Interviewer: The target is an N-acetyltransferase domain-containing protein from Oscillatoriales.

Target sequence: MLAIRREAVDIVCPLIRGDYLFNPIEVTIKSPKSYRKAVYRIAQFFRREFDYDFAQYGYEGEENDPDCVAFLWIHPEAGARGKEFQVPCIGACCFRLRQSGYALQWIWIHPYFRRQGLLSEAWTKFRDRFGEFDVDRPLSDAMKAFLNKQSVGARHD

Starting minibinder sequence: NDEIVLDEFRSPNLKVVVAETKDGIKATIVFKEDKLSDFEREQLELALRRAKERGITNVTIIDLSQ

All structures and binding outcomes here are computed predictions, not measurements.

Does the binder hold on more tightly with glutamine in place of Asp7, glutamate in place of Arg10 and threonine in place of Ser11?

Designer: No, it is predicted to bind less tightly. In the binder's first strand, Asp7 lies against target Tyr20, Leu21 and Phe22, hydrogen-bonding to the backbone of the latter two. Arg10 meets target Arg129, and Ser11 meets target Asp128. The mutant cannot be placed reliably. Glutamine may be too long for those backbone bonds, but any of the changes could be responsible. The starting design stays.

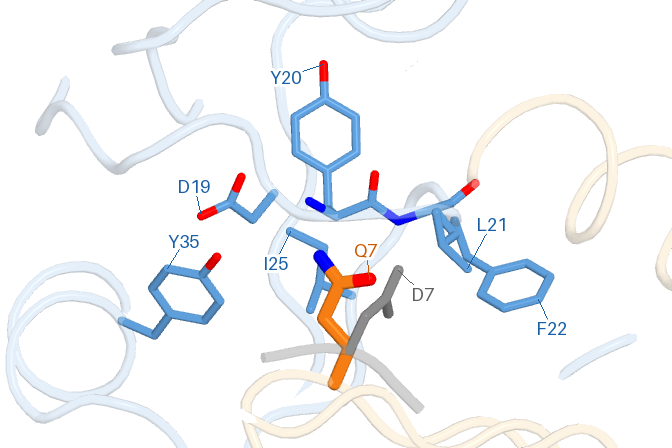
Glutamine (orange) in place of Asp7 (gray), overlaid on the earlier pose, with target residues including Tyr20, Leu21 and Phe22 in blue. These views use one predicted model apiece and draw its polar contacts as dashes; the description keeps to bonds found in a majority of the models.

Interviewer: Does the fit improve with asparagine in place of Asp7, tyrosine in place of Phe9 and leucine in place of Ala51?

Designer: Yes, predicted binding improves. Asn7 keeps the backbone bonds without the charge. Tyr9 still rests on target Phe22 and Lys125, and adds a hydrogen bond to target Asp128. On the first helix, Leu51 reaches target Leu21, which alanine only grazes. Binder Leu46 also meets target Phe22, and Arg54 trades a bond to target Gly18 for a salt bridge with Asp19. No single change can be credited, and all three enter the running best.

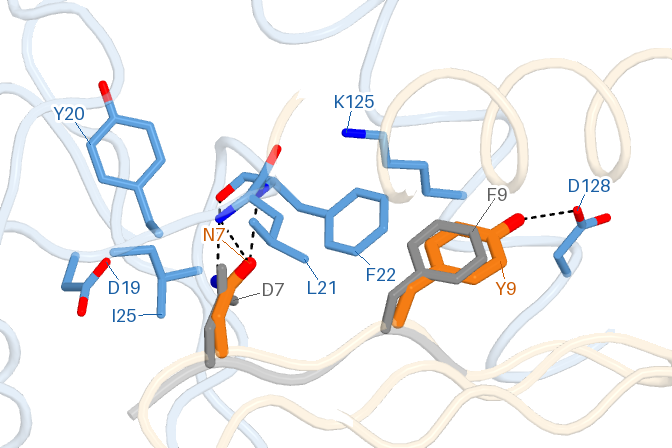
Asparagine in place of Asp7 and tyrosine in place of Phe9, with target Leu21, Phe22, Lys125 and Asp128.

Interviewer: Does tryptophan in place of Tyr9 make the binder stickier?

Designer: No, it is modelled as far less sticky, with no dependable pose. Tryptophan lacks the hydroxyl that bonds to target Asp128, and its larger ring probably fits poorly beside target Phe22 and Lys125. Tyr9 stays.

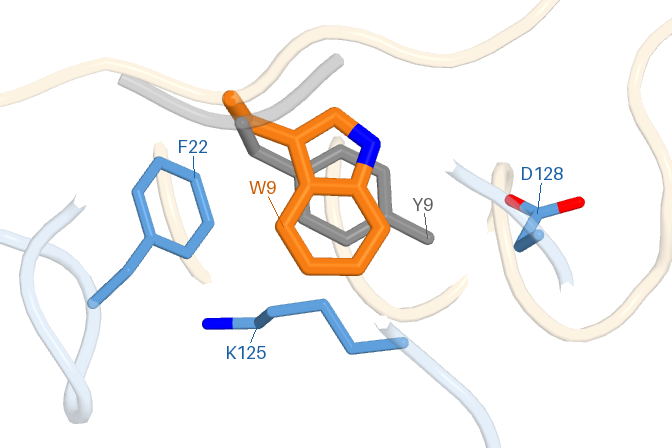
Tryptophan in place of Tyr9, with target Phe22, Lys125 and Asp128.

Interviewer: Is a mutant with lysine in place of Glu8, alanine in place of Val16 and asparagine in place of Gln43 an upgrade?

Designer: No, it's a predicted downgrade. In the running best, Glu8 lies against target Glu26, Val16 on the second strand touches target Phe22, and Gln43 on the helix skims target Phe22 and Lys125. None of the replacements holds a steady contact. The binder shifts, and its Tyr9 loses the bond to target Asp128. Reduced cover over Phe22 may contribute. The changes are dropped.

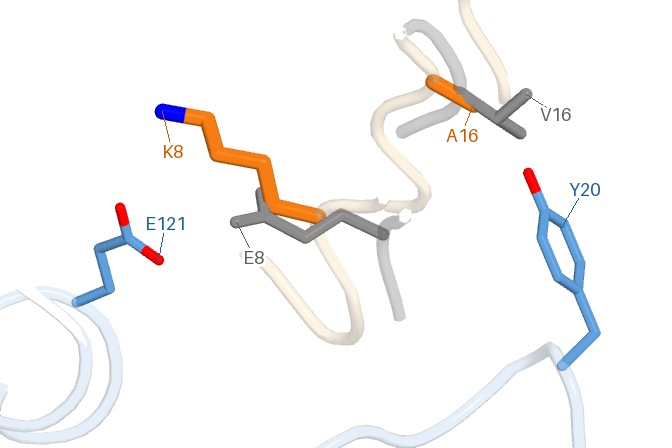
Lysine in place of Glu8 and alanine in place of Val16, with the old binder overlaid on the new pose beside target Tyr20 and Glu121.

Interviewer: Is glutamine in place of Glu8 favourable or unfavourable for binding?

Designer: Favourable, by prediction. Glu8 puts a negative charge beside target Glu26. Glutamine keeps that contact and is neutral, which probably relieves repulsion. Although binder Leu46 loses its packing against target Phe22, this becomes the running best.

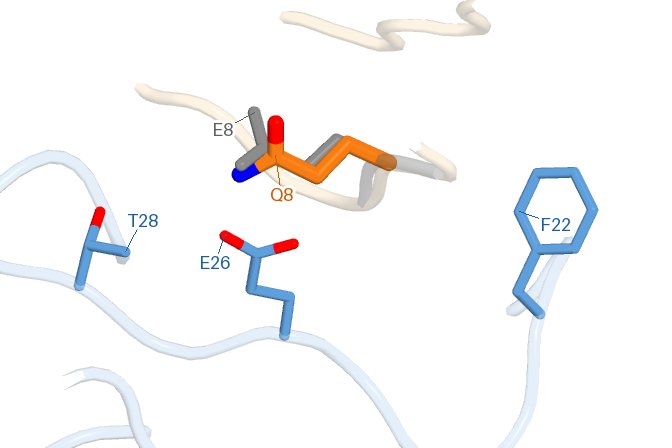
Glutamine in place of Glu8, with target Phe22, Glu26 and Thr28.

Interviewer: Is binding better, worse or the same with leucine in place of Val5, tyrosine in place of Ser11 and valine in place of Leu46?

Designer: Far worse, as computed. Val5 pairs backbone to backbone with target Lys30, Ser11 sits against target Asp128, and Leu46 only brushes target Leu21. The mutant has no trustworthy pose, so its contacts cannot identify the cause. Crowding from a tyrosine ring where a small serine fits is one possibility. Nothing carries forward.

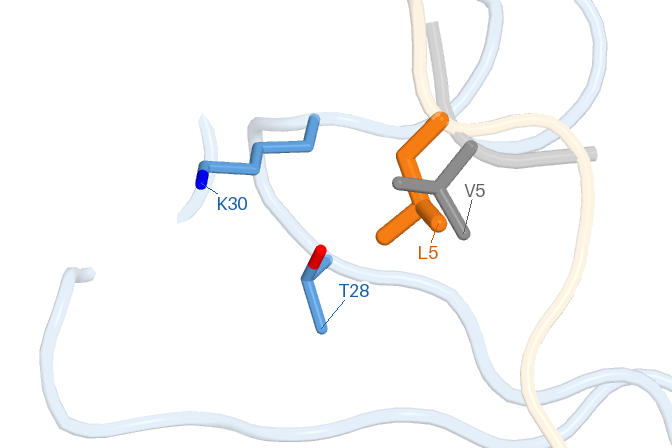
Leucine in place of Val5, overlaid on the earlier pose, with target Thr28 and Lys30.

Interviewer: Does the mutant with methionine in place of Asn7 bind more tightly than the running best?

Designer: No, it is expected to bind far less tightly, and its placement is uncertain. Methionine cannot reproduce the hydrogen bonds from Asn7 to the backbone of target Leu21 and Phe22. Aspartate also makes them, while the mutant carrying glutamine here fares poorly, so this site appears to need a short polar side chain. Asn7 stays.

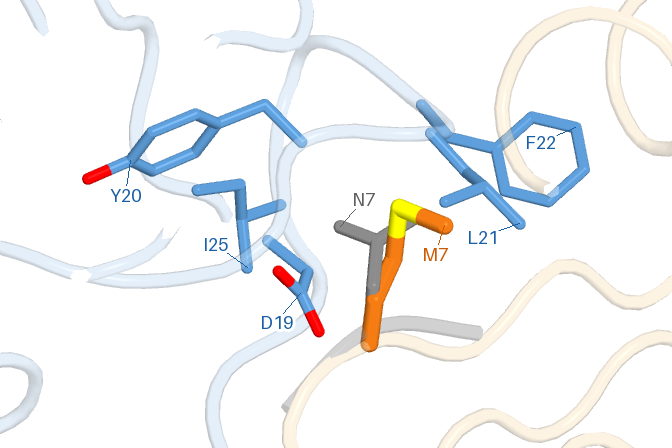
Methionine in place of Asn7, overlaid on the earlier pose, with target Tyr20, Leu21 and Phe22.

Interviewer: Does complementarity improve with arginine in place of Phe39, methionine in place of Gln43 and lysine in place of Ile62?

Designer: Yes, modelled binding improves. On the binder's helix, Phe39 leans on target Thr124 and Lys125, whereas Arg39 keeps Thr124 and forms a salt bridge with target Asp128. Met43 lays a nonpolar chain against target Phe22, which glutamine hardly reaches. Position 62, on the fourth strand, has no lasting target contact either way.

Binder Tyr9 trades packing on target Lys125 for Asp128, Pro12 leaves target Asp128, and Arg10 loses a salt bridge to target Glu26. The new charge pair and nonpolar contact plausibly outweigh the losses, though their shares are not separated here. All three changes join the running best.

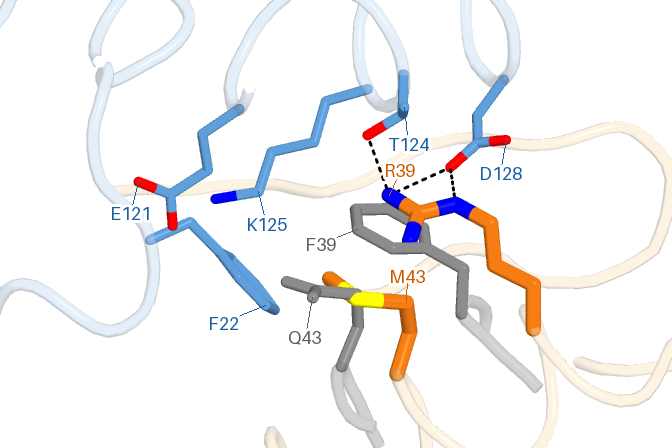
Arginine in place of Phe39 and methionine in place of Gln43, with target Phe22, Thr124, Lys125 and Asp128.

Interviewer: Is the binder stickier with aspartate in place of Glu3, glutamate in place of Arg10 and valine in place of Ile56?

Designer: No, about equally sticky in the prediction. Glu10 keeps the backbone hydrogen bond to target Arg129 and turns a like-charge pairing into a salt bridge. The loop positions are marginal: either residue at 3 grazes target Lys30, and Val56 gives up a faint contact with target Asp19. Binder Arg54 loses its bond to the backbone of target Tyr20, which may offset any gain. The running best stands.

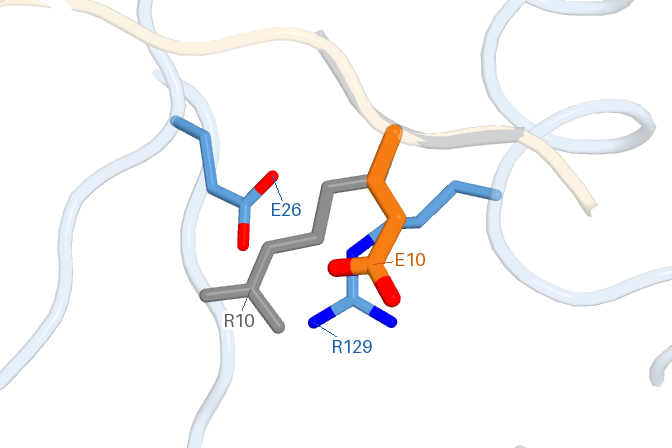
Glutamate in place of Arg10, with target Glu26 and Arg129.

Interviewer: Is alanine in place of Arg10 an upgrade?

Designer: No, it's a predicted sideways move. Alanine loses both the packing and the like-charge pairing with target Arg129, but keeps the backbone bond. Arginine, glutamate and alanine all fare similarly, suggesting that the backbone matters most here. Arg10 stays.

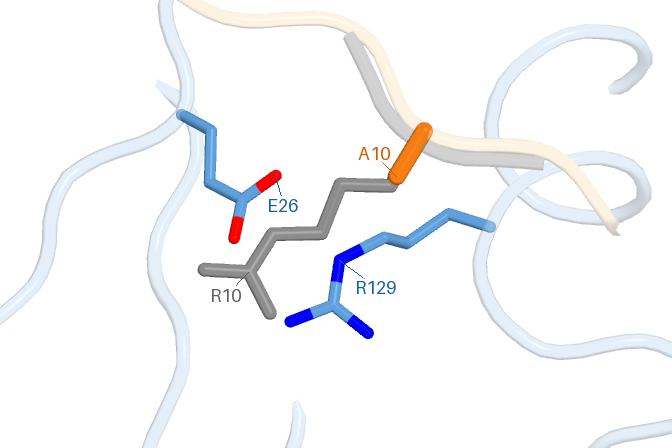
Alanine in place of Arg10, with target Glu26 and Arg129.

Interviewer: Take alanine in place of Met43, glutamine in place of Leu46 and lysine in place of Leu51. Is that favourable or unfavourable?

Designer: Unfavourable, as modelled. Ala43 still touches target Phe22, and Gln46 gains contact with that ring and a hydrogen bond to the backbone of target Leu21. But Lys51 largely gives up leucine's packing against Leu21, and binder Tyr9 no longer packs against target Asp128. Thinner nonpolar cover may cost more than the added contacts supply. None of these changes is kept.

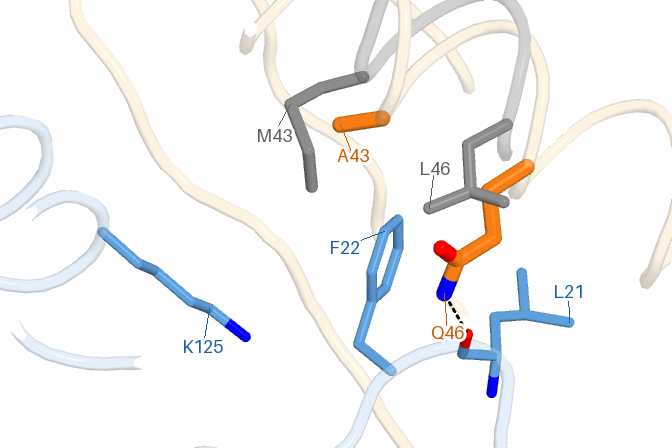
Alanine in place of Met43 and glutamine in place of Leu46, with target Leu21, Phe22 and Lys125.

Interviewer: Is the binder better, worse or the same with tryptophan in place of Val5, aspartate in place of Leu6 and threonine in place of Arg39?

Designer: Far worse in predicted binding, and no reliable pose emerges. Tryptophan adds bulk where Val5 pairs with target Lys30. Aspartate puts a charge where Leu6 covers target Pro32, and threonine cannot replace the salt bridge from Arg39 to target Asp128. Any of these could hurt, and all are dropped.

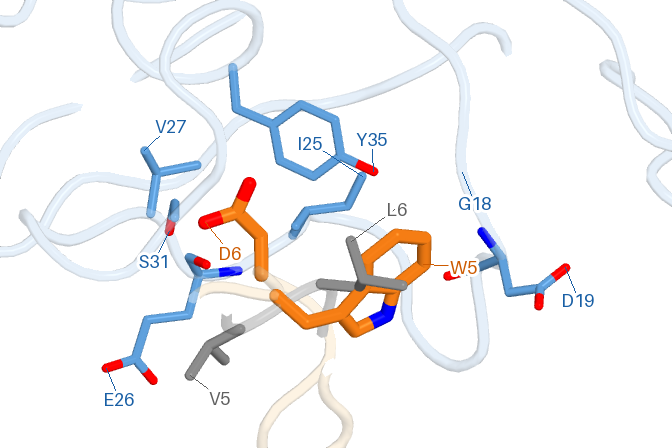
Aspartate in place of Leu6 and tryptophan in place of Val5, overlaid on the earlier pose, with target Asp19, Ser31 and Tyr35.

Interviewer: Does tryptophan in place of Leu6 give tighter binding?

Designer: No, computed binding is weaker. Trp6 keeps leucine's contact with target Pro32 and also reaches target Asp19 and Lys83, while binder Asn7 and Leu46 gain contacts too. These contacts don't explain the decline, and touching more of the target is no guarantee of improvement. Leu6 stays.

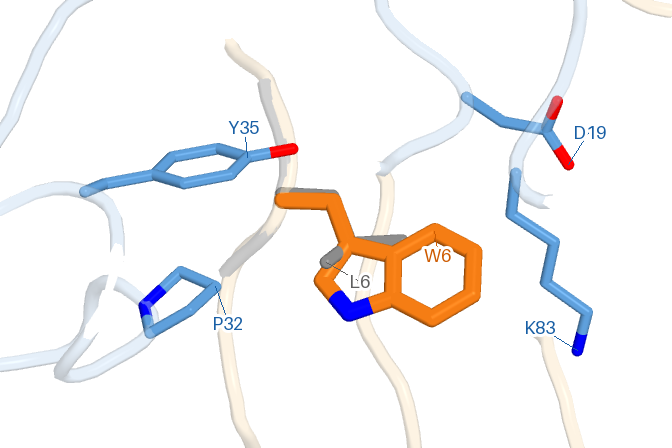
Tryptophan in place of Leu6, with target Asp19, Pro32, Tyr35 and Lys83.

Interviewer: Does the interface fit better with tyrosine in place of Leu6, aspartate in place of Arg39 and tyrosine in place of Met43?

Designer: No, predicted binding worsens greatly. Tyr6 meets target Pro32 and Tyr35, and Tyr43 meets target Phe22 and Lys125. Asp39, however, loses arginine's hold on target Thr124 and Asp128, and binder Tyr9 and Ser11 stop packing against Asp128. Repulsion between the aspartates is a plausible cause, though the new rings may contribute. The running best is unchanged.

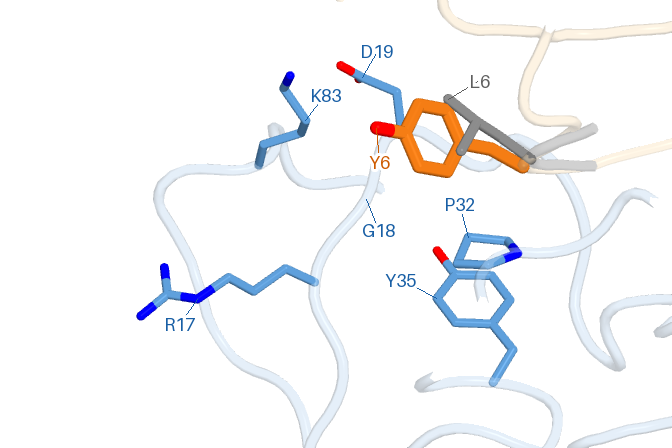
Tyrosine in place of Leu6, with target Asp19, Pro32 and Tyr35.

Interviewer: Does lysine in place of Leu48 make the binder stickier?

Designer: No, it is expected to be about equally sticky. Neither side chain at this helix position stays in contact with the target, which probably explains the indifference. Leu48 remains.

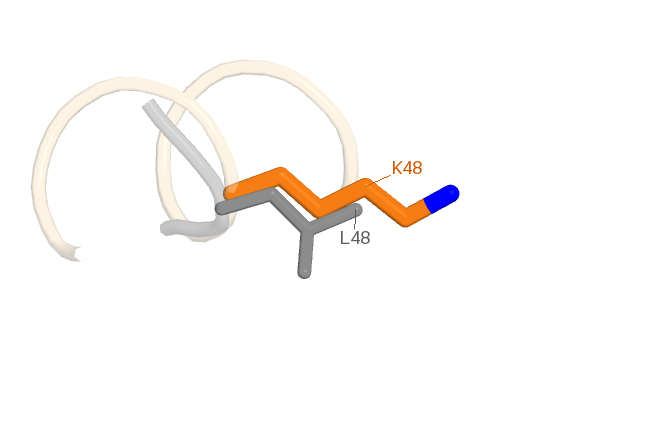
Lysine in place of Leu48, with no target residue near enough to draw.

Interviewer: Is glutamine in place of Arg39 an upgrade?

Designer: No, it's a modelled downgrade. Gln39 hydrogen-bonds to target Thr124 and Asp128, but the salt bridge is gone, and binder Glu40 now brings its negative charge close to Asp128. This isolated change suggests that the positive charge supplies something neutral hydrogen bonds do not. Arg39 stays.

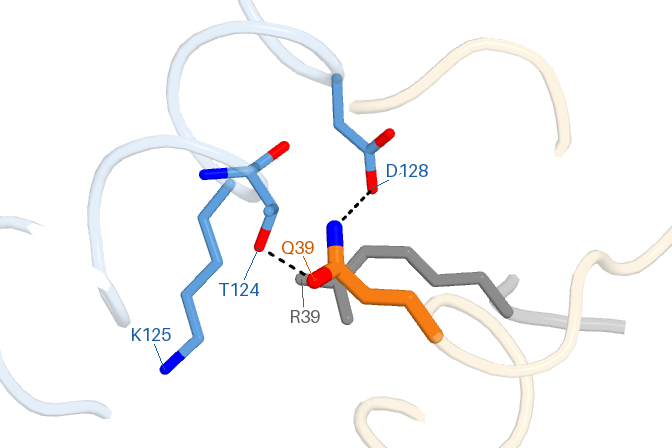
Glutamine in place of Arg39, with target Thr124, Lys125 and Asp128.

Interviewer: Is valine in place of Leu46 favourable or unfavourable?

Designer: Neither; the prediction looks neutral. Both side chains only skim target Phe22, and Leu46 is retained. This suggests that the earlier large loss involving Val46 owes more to the accompanying Leu5, Tyr11 or both.

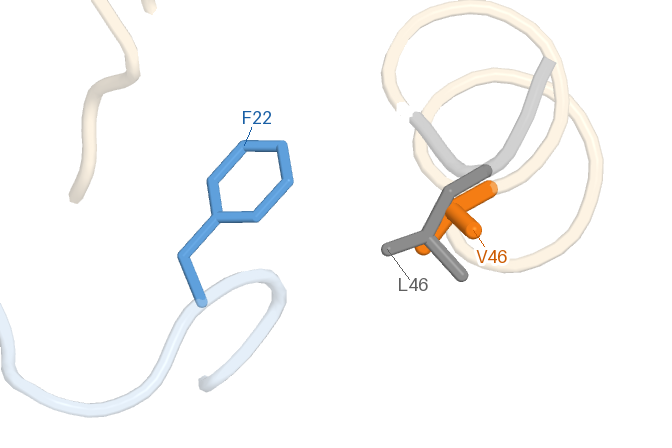
Valine in place of Leu46, with target Phe22.

Interviewer: Which design is best overall?

Designer: The one carrying Asn7, Gln8, Tyr9, Arg39, Met43, Leu51 and Lys62. It is predicted to bind far better than the starting design, with a confidently modelled interface.

Final sequence: NDEIVLNQYRSPNLKVVVAETKDGIKATIVFKEDKLSDREREMLELALRRLKERGITNVTIKDLSQ

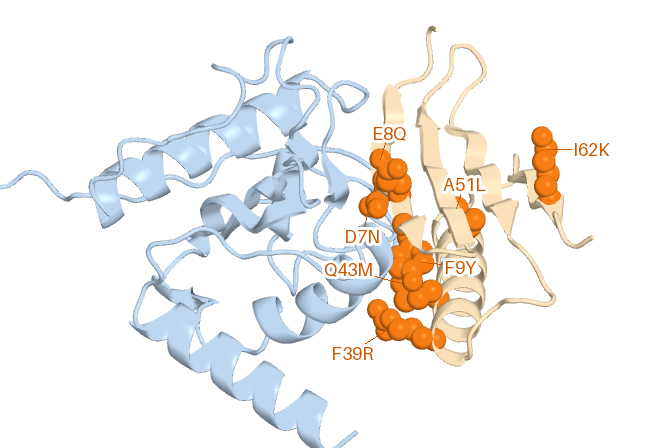
The final complex, with the target pale blue, the binder pale orange and side chains that differ from the start as orange spheres.

Interviewer: What does this target want from a binder?

Designer: The predictions favour a first strand held by backbone hydrogen bonds from position 5 to target Lys30 and from position 10 to target Arg129. Between them, they favour leucine at 6 against target Pro32, a short polar residue at 7 for the backbone around target Phe22, and neutral glutamine at 8 beside target Glu26. Tyrosine at 9 links target Phe22 and Asp128.

On the helix, they favour arginine at 39 opposite target Asp128. Nonpolar cover also appears useful: binder Met43 and Val16 over target Phe22, and binder Leu51 and Val18 over target Leu21, although none is tested alone. Binder Arg50 and Arg54 add hydrogen bonds to the backbone of that same target loop.

The predictions argue against tryptophan at binder positions 6 or 9, methionine at 7, a negative charge at 8, and losing the positive charge at 39. Extra bulk at 5 or 11 is suspect, but only from combined changes. Positions 10, 46 and 48 appear more tolerant.